Target, a serine/threonine protein kinase from Cystobacterineae (possibly just one domain): MLPMNATRLPSLVLISCLGFGCTASGVSIRPDGGPGPQPCSEKALEAMKILQLRPGDSSSAEIDANQSHQQGITVNDGPVESYLTEDLGPLSPVTRLYGQIWTGGPNVVIRYYEARPPDGETIPICAVARLGRGGLLKKPGPRPGSAVLEFSRTGIYIVDSFR

Starting nanobody (VHH): QVQLQESGGGLEQPGGSLRLSCATSGVILKKYIVGWYRQAPGKQRELVATFTFGDRTIYADFVEGRFTISRDNAKNTVYLQMNGLRPEDTAVYYCHALQFYGSGADSDSYWGQGTQVTVSS

Modelled complex:
Amino acid sequence: MLPMNATRLPSLVLISCLGFGCTASGVSIRPDGGPGPQPCSEKALEAMKILQLRPGDSSSAEIDANQSHQQGITVNDGPVESYLTEDLGPLSPVTRLYGQIWTGGPNVVIRYYEARPPDGETIPICAVARLGRGGLLKKPGPRPGSAVLEFSRTGIYIVDSFR
Amino acid sequence: QVQLQESGGGLEQPGGSLRLSCATSGVILKKYIVGWYRQAPGKQRELVATFTFGDRTIYADFVEGRFTISRDNAKNTVYLQMNGLRPEDTAVYYCHALQFYGSGADSDSYWGQGTQVTVSS
Repeated sequence: MLPMNATRLPSLVLISCLGFGCTASGVSIRPDGGPGPQPCSEKALEAMKILQLRPGDSSSAEIDANQSHQQGITVNDGPVESYLTEDLGPLSPVTRLYGQIWTGGPNVVIRYYEARPPDGETIPICAVARLGRGGLLKKPGPRPGSAVLEFSRTGIYIVDSFR
Repeated sequence: QVQLQESGGGLEQPGGSLRLSCATSGVILKKYIVGWYRQAPGKQRELVATFTFGDRTIYADFVEGRFTISRDNAKNTVYLQMNGLRPEDTAVYYCHALQFYGSGADSDSYWGQGTQVTVSS
């Protein structure tokens, strides 16, 4: 689905998505179907430095705020709203995490760009969902652009760039 | 208009104590990330302690329990109680206020003029 609706300039889509499969987020797609490298914004790096959120800092989250506490959840390419279940530095439990899901590669990839603490404003961050060494192991979903994850929860890790 | 004014610095002996104050105006302390940074000569400015969200706080590792940040919302003042002072604590201490808005796309960042803390060797 190309961004044909809403406007001339969709907020997420950038130039030249033809040929190599850009997502609505504008991130390039690797040959294996996963998302390509992406820098963290300067604002995210600044915020994380101020908040002492260092690369490798970790916590846990429920992946889909709308599919709470279930075995086996279905995720789709596109936006995701997750929430922390443990502290991540100054970010308390039930902090909302906003990001994007990619299901097309060997694993599900989730990148988070913003956090909203229950007592504060939305701030920019860079974090990834991870279980173990890689991304999130998946089973095929019911539709293209979907996947089934065995666990509703994931590790959350602060990063300084998306690899 | 936001203004931050530090006071309470001075000369102290190792093991001594100081209490820094940051009087704020134009800042709603509950909405701003407000705290203390320091800068020694030739070094980068580094976090000491800050309020973040609600009543939550962060302390730098080097603080090691010696400093305590507090605030009085009625007086619009943030404090840093510094105990167990060491010569390496010698620096200019700055009050800092930061607020994000526009879903994190923008921020306002304000610094005070600083107050000198000197701990004799």

The site combined a target helix bearing Lys43, Glu46, Ala47, Ile50 and Leu51 with the loop after it and the stretches Asp87 to Ser92 and Glu114 to Pro124. All structures and binding changes here were model predictions, not observations. Numbering is sequential along each chain, not an antibody scheme. Each round mutated the template, meaning the best nanobody so far.

## Round 1: G54N/R56E

Both mutations were in the binder's CDR2. Gly54 grazed target Asp119, while Arg56 salt-bridged to Asp87, hydrogen-bonded to the Pro90 backbone and rested on Ser92. The predicted consequence for complex formation was a loss. No reliable pose emerged, but glutamate facing Asp87 would plausibly turn attraction into repulsion.

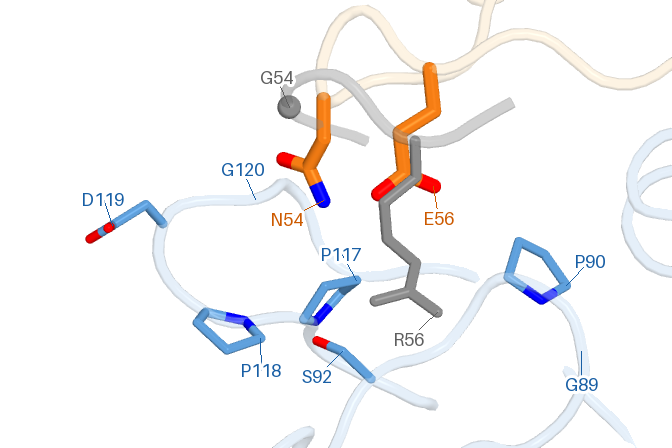
G54N/R56E near target Pro90, Ser92 and Asp119, with old side chains gray, new ones orange and target residues blue. These views use one predicted model apiece and draw its polar contacts as dashes; only those that persist from model to model count as bonds in the text.

## Round 2: R56N/F100K/A105D

Besides Arg56, this changed two CDR3 residues: Phe100, which lay against target Ala47, Ile123 and Pro124, and Ala105, which brushed Lys43. As modeled, the trio impaired binding. The complex could not be placed confidently. Losing a salt bridge and putting charge on a nonpolar patch were both possible causes.

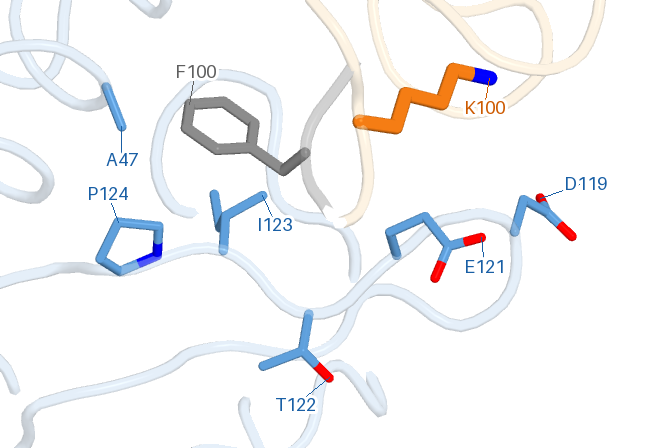
F100K laid onto the template's pose, near target Ala47, Ile123 and Pro124.

## Round 3: F53Y

The binder's Phe53 sat in CDR2 against target Leu51, Leu91, Pro117 and Ile123. The F53Y variant was predicted to bind less strongly. Its pose was uncertain, so I can only suggest that this template accommodated a hydroxyl poorly among those hydrophobic neighbors.

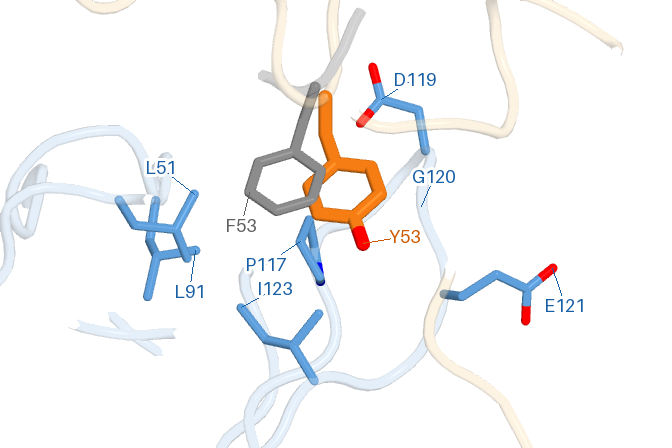
F53Y among target Leu51, Leu91, Pro117 and Ile123.

## Round 4: G54Y/G104F

The binder's Gly54 skimmed target Asp119, and its Gly104 skimmed Lys43, Thr122 and Pro124. Per the model, binding moved downward from the template. There was no dependable pose. Aromatic rings may have crowded the interface or restricted loops that needed glycine's flexibility.

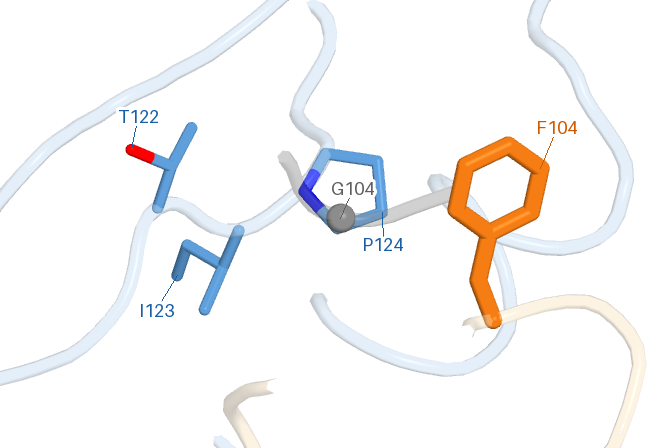
G104F laid onto the template's pose, beside target Thr122, Ile123 and Pro124.

## Round 5: I58T/Q99R/S103R

In CDR2, Ile58 contacted target Leu51, Gln52 and Pro90. In CDR3, Gln99 just reached Glu121, and Ser103 just reached Glu114 and Thr122. The predicted strength of binding grew, and this became the template.

Thr58 kept the Pro90 contact, while Arg99 and Arg103 formed salt bridges with target Glu121 and Glu114, respectively. Pairing with those acids probably helped, though no mutation was tested alone.

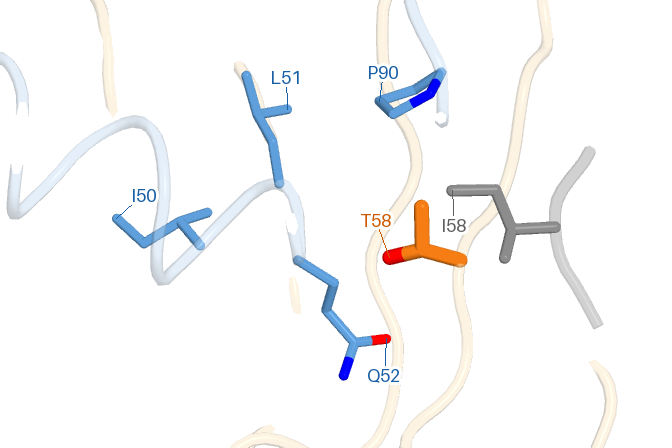
I58T beside target Leu51, Gln52 and Pro90.

## Round 6: T52Y/G54Y

The binder's Thr52 leaned on target Leu51, and Gly54 remained at the edge of Asp119. The computed consequence for complex formation was a large loss. No trustworthy pose resulted, but two more rings flanking the binder's Phe53 may have been too bulky.

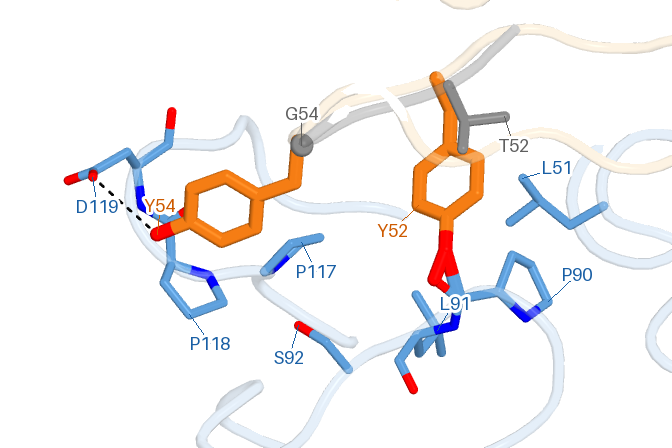
T52Y/G54Y near target Leu51, Pro90 and Asp119.

## Round 7: R56Y/F100Y/G104Y

The binder's Arg56 paired with target Asp87, Phe100 touched Lys43, Ala47, Ile123 and Pro124, and Gly104 lay lightly against that same region. What was modeled here was a triple tyrosine swap, and it appeared to impair binding. Without a credible pose, the cause stayed open, although tyrosine could not have replaced the Arg56 charge.

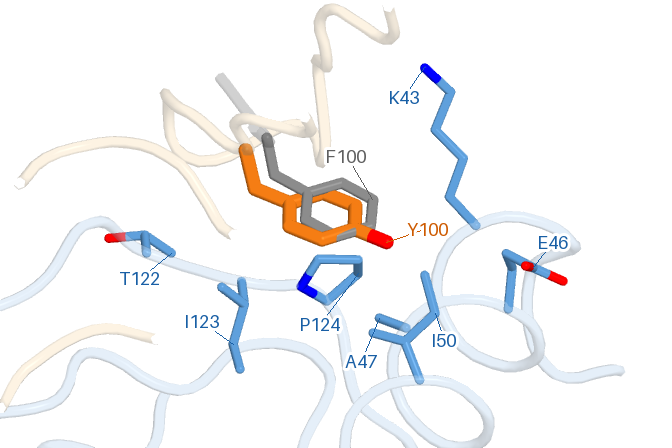
F100Y near target Lys43, Ala47, Ile123 and Pro124.

## Round 8: F100Y

This time only the binder's Phe100 changed, from its seat against target Lys43, Ala47, Ile123 and Pro124. The variant probably bound more strongly, by the model's estimate, and was carried forward.

Tyr100 retained Ala47, Ile123 and Pro124, while the binder's Leu98 slipped from target Ile50. These contacts did not explain the gain. The result did point to R56Y or G104Y as the trouble in round 7.

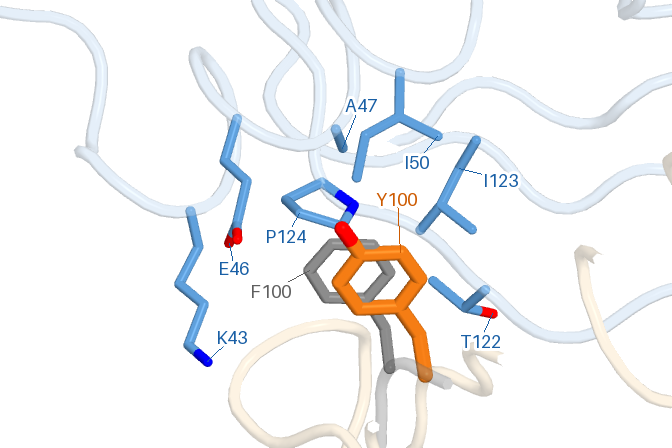
F100Y with target Glu46, Ala47, Ile123 and Pro124.

## Round 9: L98I/S107Q

In CDR3, Leu98 now only grazed target Ile50, and Ser107 hydrogen-bonded to Lys43. Per the model, binding moved upward, giving a new template.

Ile98 sat snugly on Ile50, whereas Gln107 merely brushed Lys43 and Glu46. The binder's Thr58 traded packing for a hydrogen bond to target Gln52. Isoleucine's branched shape may have suited the helix, but its effect was not isolated.

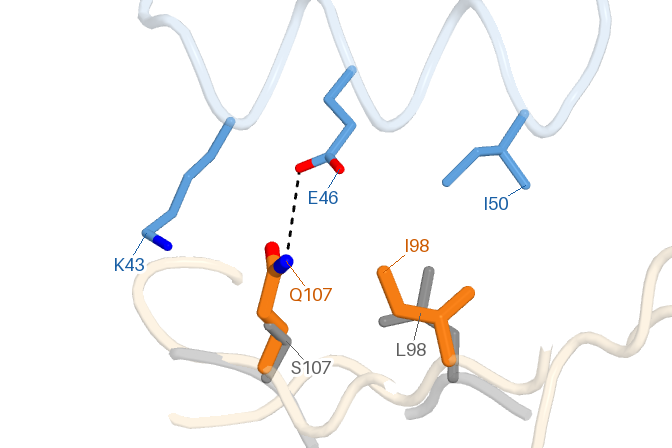
L98I/S107Q facing target Lys43, Glu46 and Ile50.

## Round 10: G54D/Y59T

The binder's Gly54 and Tyr59 made only glancing contact with target Asp119 and Gln52, respectively. The predicted strength of binding shrank sharply.

Asp54 landed close to Asp119, and the binder's Phe53 lost Leu51, Pro90 and Asp119. Thr59 still grazed Gln52. Repulsion between the aspartates seemed the likelier culprit.

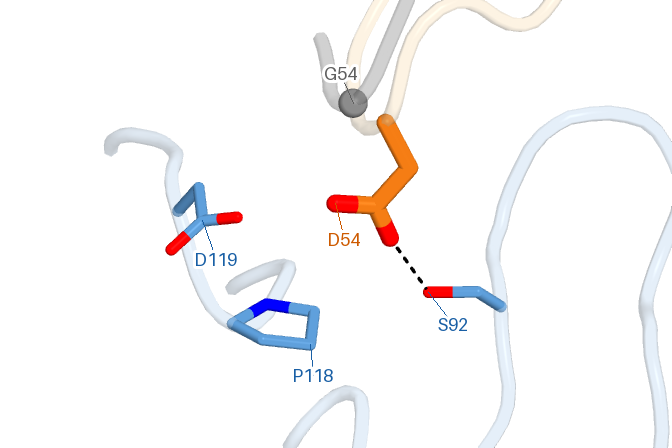
G54D near target Ser92, Pro118 and Asp119.

## Round 11: Y100R/G104L

The binder's Tyr100 covered target Ala47, Ile123 and Pro124, with Gly104 loosely alongside. The modeled consequence for complex formation was a heavy loss. No convincing pose was found. Arginine probably suited the nonpolar patch poorly, and leucine may have crowded the loop.

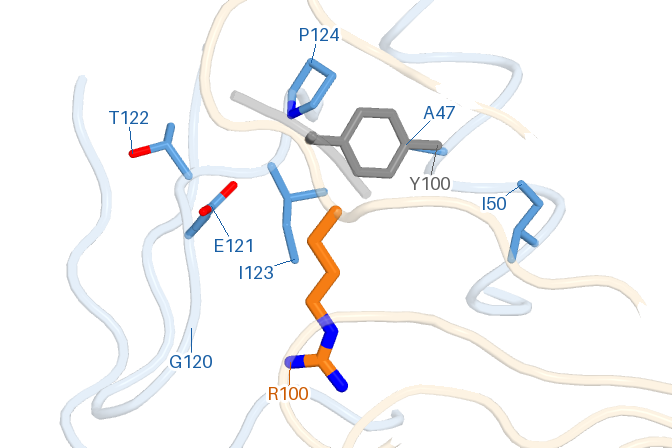
Y100R near target Ala47, Ile123 and Pro124.

## Round 12: R56L/Y100K/A105K

The binder's Arg56 held target Asp87, Tyr100 occupied the Ala47 patch, and Ala105 sat just within reach of Lys43. In the model, this combination appeared to impair binding severely. The pose was unresolved. As in round 2, the salt bridge and the ring were removed together, so their costs could not be separated.

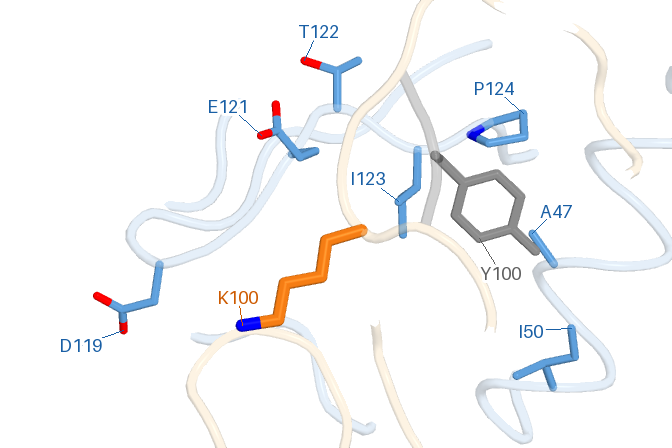
Y100K laid onto the template's pose, near target Ala47, Ile123 and Pro124.

## Round 13: T52V/R56V

The binder's Thr52 lightly touched target Leu51 and Pro90, while Arg56 paired with Asp87 and lay across Pro90 and Ser92. The variant was expected to bind far less strongly. No reliable pose emerged. Since valine resembles threonine in shape, I would suspect the loss of arginine's reach and charge first.

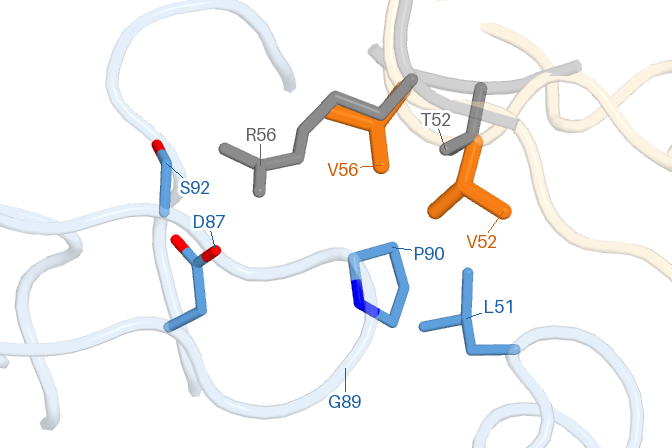
T52V/R56V laid onto the template's pose, near target Leu51, Asp87 and Pro90.

## Round 14: F53Y/R99Q

The binder's Phe53 contacted target Leu51, Pro90, Leu91, Pro117, Asp119 and Ile123, and Arg99 salt-bridged to Glu121. Per the model, binding moved upward, and both mutations were kept.

Tyr53 left Leu51, Pro90 and Leu91, settling against Pro117, Asp119, Gly120 and Ile123. Gln99 still touched Glu121. The binder's Ile33 gained Ile123, its Thr52 regained Leu51, and its Thr50 hydrogen-bonded to the target Ile50 backbone. F53Y alone had lost in round 3, so any benefit apparently depended on the surrounding sequence.

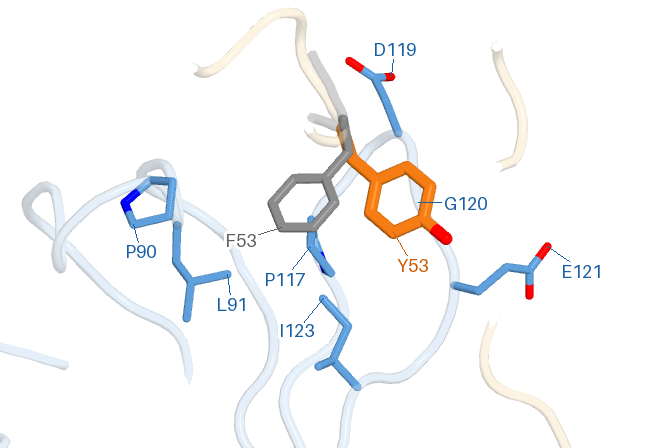
F53Y beside target Pro117, Asp119, Gly120 and Ile123.

## Round 15: Q99R/Q107S

The binder's Gln99 rested on target Glu121, and Gln107 by now hydrogen-bonded to Lys43. With both reverted, the predicted strength of binding grew, and the template was updated.

Arg99 lay against Glu121 without a salt bridge, and Ser107 kept the Lys43 bond. The binder's Tyr100 gained contact with Lys43 and hydrogen bonds to Glu46 and the Ala47 backbone. The smaller serine may have let that ring settle. Undoing R99Q and S107Q also hinted that their partners had driven rounds 14 and 9.

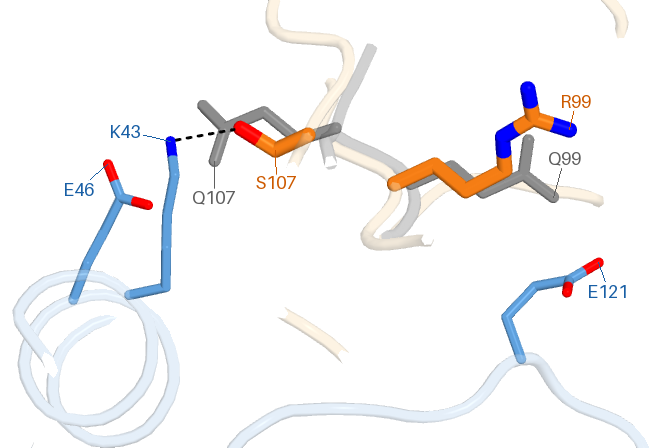
Q99R/Q107S with target Lys43, Glu46 and Glu121.

## Round 16: T50M/A105I

The binder's Thr50, in CDR2, hydrogen-bonded to the target Ile50 backbone, and Ala105 grazed Lys43. The predicted consequence for complex formation was a large loss.

Met50 pressed on Ile50 and Leu51 without that bond, and Ile105 remained peripheral. The binder's Ile33 lost Leu51 and Ile123, and its Leu47 lost Ile50. Methionine probably displaced these neighbors, outweighing new CDR3 contacts that included an Arg99 salt bridge to Glu121.

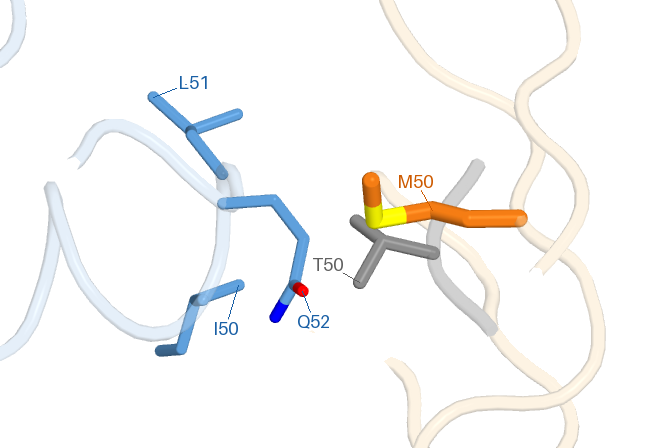
T50M against target Ile50, Leu51 and Gln52.

## What this target wants

The best design came from round 15 and carried F53Y/I58T/L98I/Q99R/F100Y/S103R. It had a confidently modeled interface and far better predicted binding than the start.

Final sequence: QVQLQESGGGLEQPGGSLRLSCATSGVILKKYIVGWYRQAPGKQRELVATFTYGDRTTYADFVEGRFTISRDNAKNTVYLQMNGLRPEDTAVYYCHAIRYYGRGADSDSYWGQGTQVTVSS

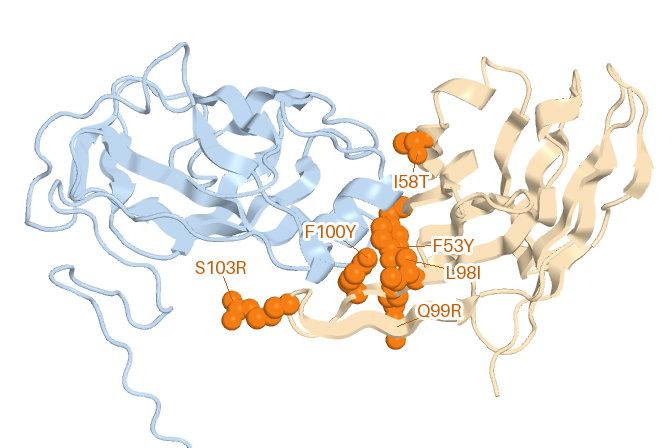
The final complex, with the target pale blue, the binder pale orange and side chains that differ from the start as orange spheres.

The predictions favored hydrophobic cover for target Ile50, Leu51 and Ile123, supplied by the binder's Ile33, Leu47 and Ile98. They favored rings at binder positions 53 and 100. Tyr100 combined packing with hydrogen bonds to the helix, while tyrosine at 53 was favored only in context.

Around that core, the preferred binder residues were Arg56 opposite target Asp87, Arg99 beside Glu121 and Asp61 opposite Arg54. Arg103 was retained, but its Glu114 bridge was not among the final contacts. Small polar residues suited binder positions 50, 52, 58 and 107, with Thr50 and Ser107 supplying hydrogen bonds.

The predictions disfavored replacing the binder's Arg56, Gly54 or Gly104, putting a positive charge at 100, or adding bulk at 50 or 52. An acid next to target Asp119 also looked unfavorable. All of those changes came in combinations, so each individual warning remains an inference.